The target was a DUF7674 domain-containing protein from Brevibacillus, possibly represented here by a single domain. Its binding site lay mostly on helices, with some loop residues, and combined charged, polar and hydrophobic side chains. The binder was a 126-residue nanobody (VHH), numbered sequentially along its chain. All structures and effects on binding described here were computed by a prediction model, and none was measured in a laboratory.

Target sequence: MNYDNVTTRLLTVVPQIRPHYEKEMEWLEEELPHVLFGIMVVPFIIKNLEENKPLDVMFNFIEEMSLSSDERIQELVVVSIIESLIVEREIIHHAKSSMGKRTRELCDDIEREFGY

Starting nanobody: EVQLVESGGGLVQAGDSLRLSCTASGRTSSILYTAWFRQAPGKEREFVSVISLISGFTDYADSVRGRFSISADSAKNTVYLQMNSLKPEDTAVYYCAVNRWQGGSDIYDPEDYDHWGQGTQVTVSS

Co-folded model of the target and the binder:
């Protein structure tokens, strides 16, 4: 996985997110992973938590991103996913329970930086 | 239940290659990760390599990166570890293990793997 293919990889691994992707691509002129992940992944997570649907595959994919040696992927996780999730105070504890170890470490660090 | 059987170990000389196999049977549909760990005499079990059976993600310990290659054949429920350019320090019992992903998992930590094979001995003589 690398920054150029991460969106395609997400759509392959989590095909349920494709409707969100198609909706956002109706108005975006180009594929911008930092924008797309922030506006489609976090709402997908919130909806599935509210509906008690499994998020194992989604959080597994996020953990693989958090473990990536590609610095742009690591920035994507922090800026587009974690920073968007931690402001959702009603769901953050439930989301953290689904995170892998590396993602949770990042999440704890970013929460601390934000004063949570 | 999941059952894992390793095979392919043996005695070889430095510079040789071996291919280990890990074949899974039983309730295999919930397996997300298969990993190889190894344990040399008097040492703790250490991570060698991991593969995601869903995403194809792979990773390796630094000591084997570039020499070992992990792959899967889903039709046979088998994961392979190709070990090239073997060194005496690679001598260990090699174990495969599976993880079904539960929140909080560390895919590099043997304690987060819930099913293990019996192990296969690899001995590399100089």
């Amino acid at each position: 996985m690398n920054y150029d293919n991460v969106t395609t990889r997400l759509l392959t691994v989590v095909p349920q997110i494709r409707p969100h992707y198609e909706k956002e691509m109706e108005w975006l002129e180009e594929e911008l992973p930092h924008v797309l992940f922030g506006i489609m992944v976090v709402p997908f997570i919130i909806k599935n938590l509210e509906e008690n649907k499994p998020l194992d595959v989604m959080f597994n994919f996020i953990e693989e991103m958090s473990l990536s040696s590609d610095e742009r992927i690591q920035e994507l996780v922090v800026v587009s996913i974690i920073e968007s999730l931690i402001v959702e105070r009603e769901i953050i504890h439930h989301a953290k329970s689904s995170m892998g170890k590396r993602t949770r470490e990042l999440c704890d660090d970013i929460e601390r930086e934000f004063g949570y | 239940e999941v059952q894992l059987v390793e095979s392919g170990g043996g005695l070889v000389q430095a510079g040789d290659s071996l291919r280990l196999s890990c074949t899974a049977s039983g309730r295999t549909s919930s397996i997300l990760y298969t990993a190889w760990f190894r344990q040399a005499p008097g040492k703790e079990r250490e991570f060698v390599s991991v593969i995601s059976l869903i995403s194809g993600f792979t990773d390796y310990a630094d000591s084997v990166r570039g020499r070992f290659s992990i792959s899967a054949d889903s039709a046979k429920n088998t994961v392979y570890l190709q070990m090239n350019s073997l060194k005496p320090e690679d001598t260990a019992v090699y174990y495969c293990a599976v993880n079904r992903w539960q929140g909080g998992s560390d895919i590099y930590d043997p304690e987060d793997y819930d099913h293990w094979g019996q192990g296969t001995q690899v001995t590399v003589s100089s």

In the starting model, binder Tyr33 (CDR1), Ser55 and Phe57 (both CDR2) gathered around target Glu64. In CDR3, Trp101 lay against target Asp56, Asn60, Glu63 and Gly100, residues 104 to 106 met target Met99 and Lys101, and Ile107 and Tyr108 rested on target Leu67. A script chose the substitutions, applying them to the running best and comparing each variant with it.

## Round 1: p.Ser52His

The CDR2 substitution p.Ser52His weakened the modelled interaction. Binder Ser52 had only grazed target Asn60 and Glu64, and with histidine no reliable pose emerged. The imidazole ring may have been too large for the space beside them. The starting design was retained.

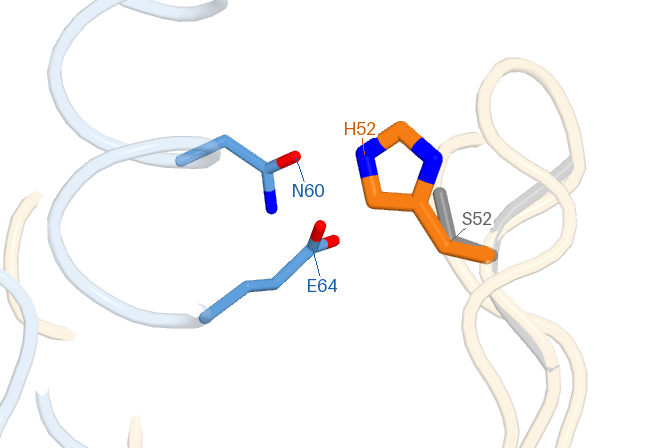
Close-up of p.Ser52His laid onto the earlier pose near target Asn60 and Glu64, with the old side chain gray, the new one orange and target residues blue. Only one of the repeated predictions is pictured each time, with dashes for its possible hydrogen bonds; only those that persist from model to model count as bonds in the text.

## Round 2: p.Tyr33Thr

With p.Tyr33Thr in CDR1, the modelled interaction also became weaker. Binder Tyr33 had hydrogen-bonded to target Asn60 and Glu64 while lying against Asn60, whereas the variant could not be placed with confidence. Threonine keeps a hydroxyl but probably lacked the reach and surface of the aromatic ring. It was discarded.

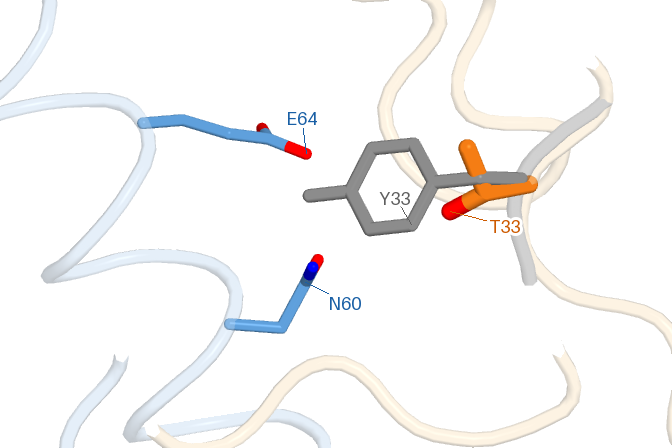
The p.Tyr33Thr variant laid onto the earlier pose, with target Asn60 and Glu64.

## Round 3: p.Phe57Trp

In CDR2, p.Phe57Trp strengthened the modelled interaction. The binder's phenylalanine had rested against target Glu64, and tryptophan kept that contact while extending to target Leu67. The larger ring system plausibly covered more nonpolar surface. This variant became the running best.

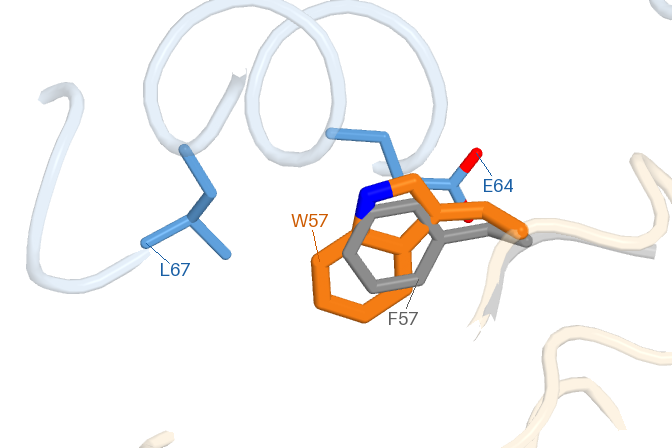
Close-up of p.Phe57Trp with target Glu64 and Leu67.

## Round 4: p.Gly103Ile + p.Ser105Tyr

The CDR3 pair p.Gly103Ile + p.Ser105Tyr made the modelled interaction much weaker. Binder Gly103 had brushed target Ser97, Ser98, Met99 and Arg104, and Ser105 had shared a backbone hydrogen bond with target Lys101. The variant had no dependable pose. Either larger side chain could have disturbed the loop's fit, and neither was kept.

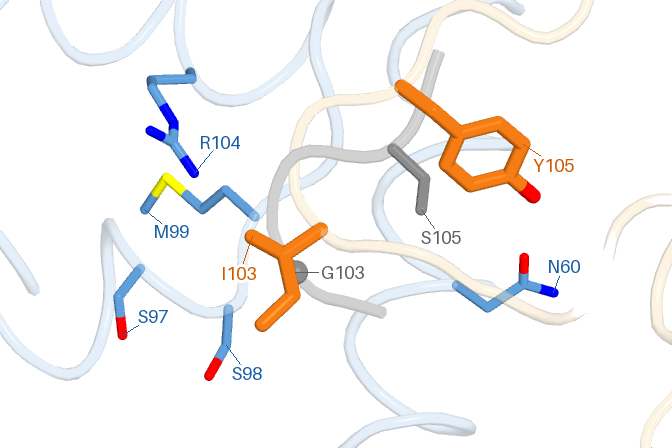
Close-up of p.Gly103Ile + p.Ser105Tyr with target Asn60, Ser97, Ser98, Met99 and Arg104.

## Round 5: p.Leu32Thr

A stronger modelled interaction followed p.Leu32Thr in CDR1. Binder Leu32 had made no consistent target contact, and threonine only skimmed target Asn60. Elsewhere, binder Trp101 gained a hydrogen bond to the backbone of target Asp56. The benefit may have been indirect, with the smaller residue letting nearby loops settle differently. The substitution joined p.Phe57Trp in the running best.

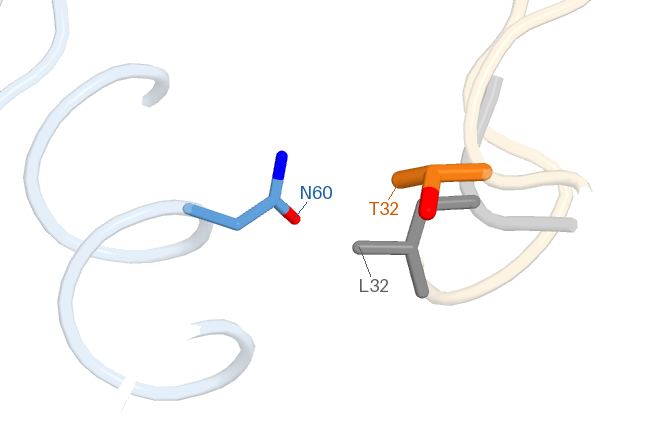
Close-up of p.Leu32Thr with target Asn60.

## Round 6: p.Asp106Leu

The modelled interaction weakened sharply with p.Asp106Leu in CDR3. Binder Asp106 had lain against target Lys101 and formed a salt bridge with it, and leucine preserved only the packing. The hydrogen bonds from binder Trp101 to target Asp56 and from binder Ser105 to target Lys101 also disappeared. The charge pair appeared to help hold the loop in place, and aspartate was retained.

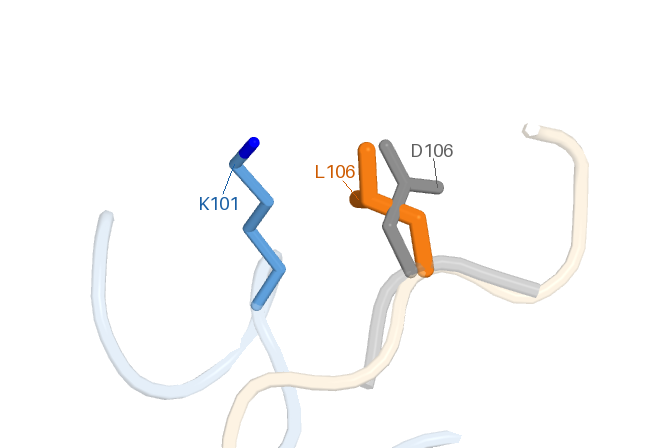
Close-up of p.Asp106Leu with target Lys101.

## Round 7: p.Ser52His

Applied to the updated running best, p.Ser52His left the modelled interaction much weaker. In this background binder Ser52 donated a hydrogen bond to target Glu64, and histidine again gave no reliable pose. Both attempts suggested that the position had room for a small hydroxyl but not a ring. Serine stayed.

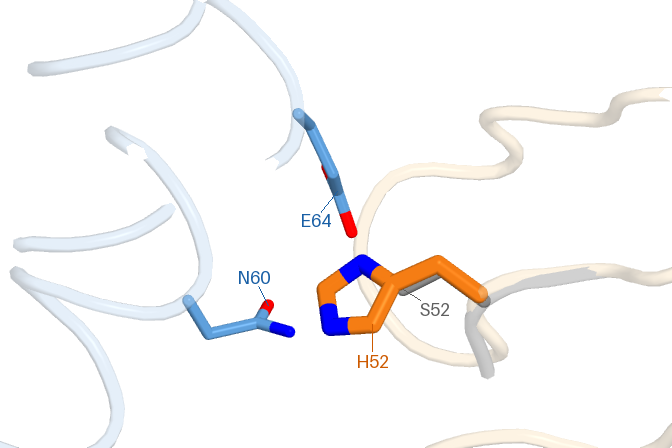
The p.Ser52His variant laid onto the running best's pose, with target Asn60 and Glu64.

## Round 8: p.Gly56Leu

After p.Gly56Leu in CDR2, the modelled interaction was essentially unchanged. Binder Gly56 had no stable target contact, and leucine made only a glancing one with target Arg9. Binder Trp101 lost its hydrogen bond to target Asp56, which suggested that this bond mattered little and might not explain round 5. The substitution was not adopted.

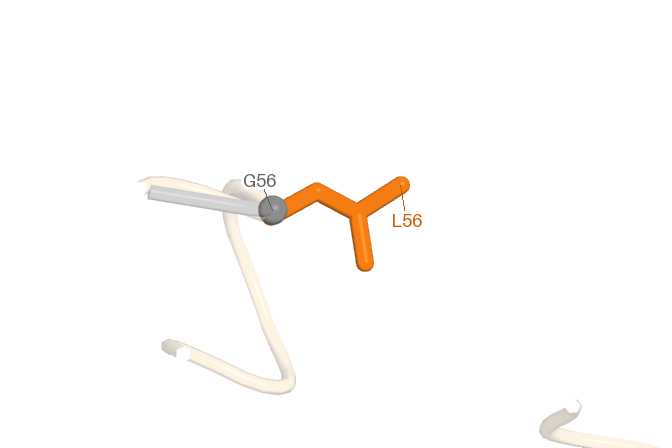
Close-up of p.Gly56Leu, with no target residue near enough to be drawn.

## Round 9: p.Ser55His

Introducing p.Ser55His in CDR2 greatly weakened the modelled interaction. Binder Ser55 had hydrogen-bonded to target Arg9 through its backbone and also to target Glu64, but the variant's placement was uncertain. Histidine can form hydrogen bonds too, so its size or geometry was the likelier obstacle. The running best stood.

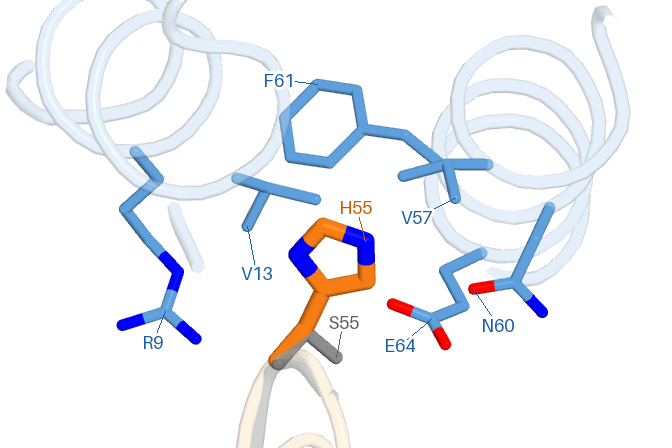
The p.Ser55His variant laid onto the earlier pose, with target Arg9, Val13, Val57, Asn60, Phe61 and Glu64.

## Round 10: p.Trp57Arg

With p.Trp57Arg, the modelled interaction became far weaker. The binder's tryptophan had covered target Glu64 and Leu67, and arginine yielded no trustworthy pose despite the nearby negative charge. Together with round 3, this pointed to a preference for a broad aromatic surface. Tryptophan was kept.

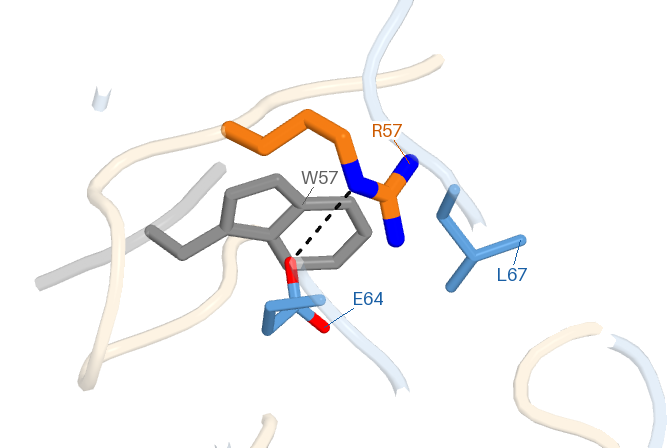
Close-up of p.Trp57Arg with target Glu64 and Leu67.

## Round 11: p.Ser55Leu

The substitution p.Ser55Leu produced a much weaker modelled interaction. Leucine could not replace the binder serine's side-chain hydrogen bond to target Glu64, and no convincing pose was found. As both a polar and a nonpolar replacement had fared poorly, added bulk was a plausible common cause. The variant was dropped.

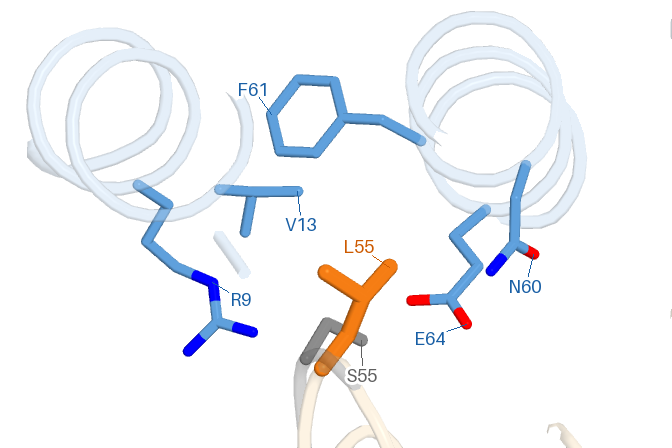
Close-up of p.Ser55Leu with target Arg9, Val13, Asn60, Phe61 and Glu64.

## Round 12: p.Tyr33Arg + p.Gly104Asn

Combining p.Tyr33Arg + p.Gly104Asn weakened the modelled interaction considerably. Binder Tyr33 had hydrogen-bonded to target Asn60 and Glu64, and Gly104 had paired backbone to backbone with target Met99. The variant lacked a reliable pose. Losing the tyrosine was a plausible cause given round 2, but the two effects could not be separated. Neither substitution was carried forward.

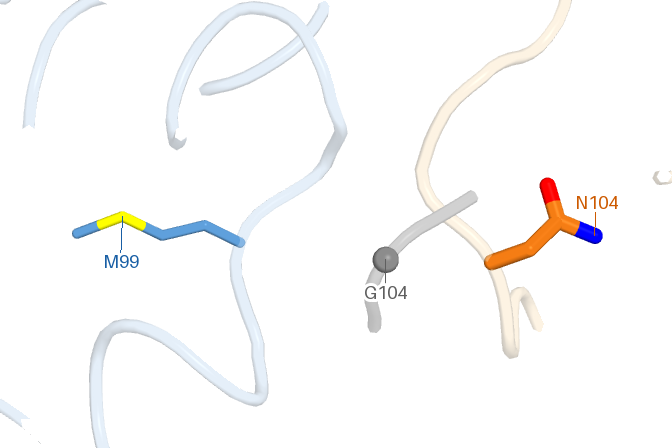
Close-up of p.Gly104Asn, with the variant laid onto the earlier pose beside target Met99.

## Round 13: p.Ser55Trp + p.Asp106Val

The modelled interaction was far weaker with p.Ser55Trp + p.Asp106Val. The pair replaced the binder serine that bonded to target Arg9 and Glu64 and the aspartate that paired with target Lys101, leaving no dependable pose. Single substitutions at both positions had already been costly, so either could have been responsible. Both were discarded.

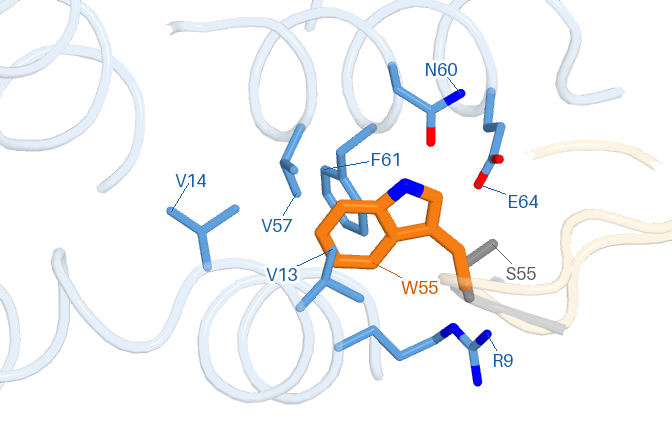
Close-up of p.Ser55Trp, with the variant laid onto the earlier pose among target Arg9, Val13, Val14, Val57, Asn60, Phe61 and Glu64.

## Round 14: p.Gly103Pro + p.Gly104Trp

In CDR3, p.Gly103Pro + p.Gly104Trp made the modelled interaction much stronger. Where binder Gly103 had only brushed target Ser97, Ser98 and Met99, proline sat against Ser98 and formed a backbone hydrogen bond with target Lys101. Binder Trp104 gave up the glycine's backbone bond to Met99 and made no lasting target contact. Binder Tyr33 shifted its packing from target Asn60 to Glu64, and Trp101 lost its packing and hydrogen bond with target Asp56.

Replacing flexible glycines may have fixed the loop in a favorable shape, although neither substitution could be credited alone. The variant became the running best.

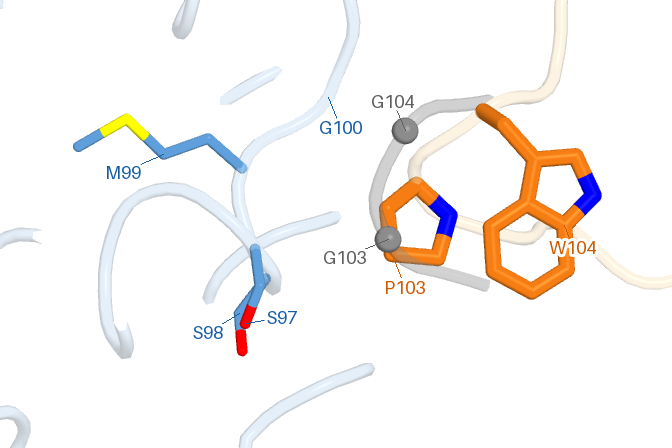
Close-up of p.Gly103Pro + p.Gly104Trp with target Ser97, Ser98, Met99 and Gly100.

## Round 15: p.Pro103Met

A far weaker modelled interaction resulted from p.Pro103Met. Binder Pro103 had packed against target Ser98 and bonded to the Lys101 backbone, whereas the methionine variant could not be positioned confidently. The long, flexible side chain probably lacked proline's compact fit and backbone restraint. Proline therefore mattered in this background and was retained, though the contribution of Trp104 remained unresolved.

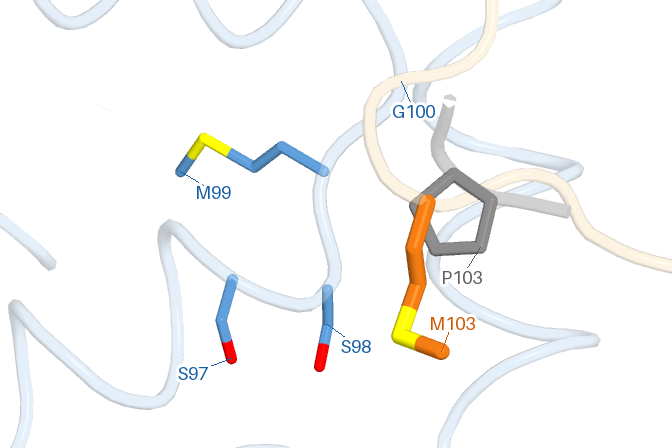
Close-up of p.Pro103Met with target Ser97, Ser98, Met99 and Gly100.

## Final design and target preferences

The best design overall came from round 14 and carried p.Leu32Thr + p.Phe57Trp + p.Gly103Pro + p.Gly104Trp. Its interface was predicted with confidence, and its modelled interaction was much stronger than that of the starting design.

Final nanobody: EVQLVESGGGLVQAGDSLRLSCTASGRTSSITYTAWFRQAPGKEREFVSVISLISGWTDYADSVRGRFSISADSAKNTVYLQMNSLKPEDTAVYYCAVNRWQPWSDIYDPEDYDHWGQGTQVTVSS

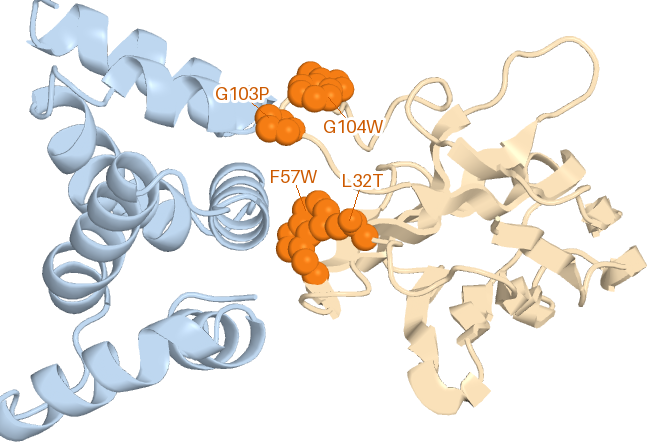
The final complex, with the target pale blue, the binder pale orange and the side chains that differ from the start shown as orange spheres.

Around target Glu64, the predictions favored hydrogen bonds from a tyrosine at binder position 33 and small serines at 52 and 55, with the Ser55 backbone also engaging target Arg9. They favored a broad aromatic ring at binder position 57, spanning target Glu64 and Leu67, and threonine over leucine at 32. Binder Trp101 covered target Phe59, Asn60, Glu63 and Gly100, and Tyr108 rested on Leu67, although neither was varied. Near target Ser98 and Lys101, the predictions favored proline at binder position 103, accompanied by Trp104, and a negative charge at 106. They disfavored enlarging either serine, giving up the aromatic ring at 33 or 57, placing methionine at 103, and trading the Lys101 salt bridge for hydrophobic contact.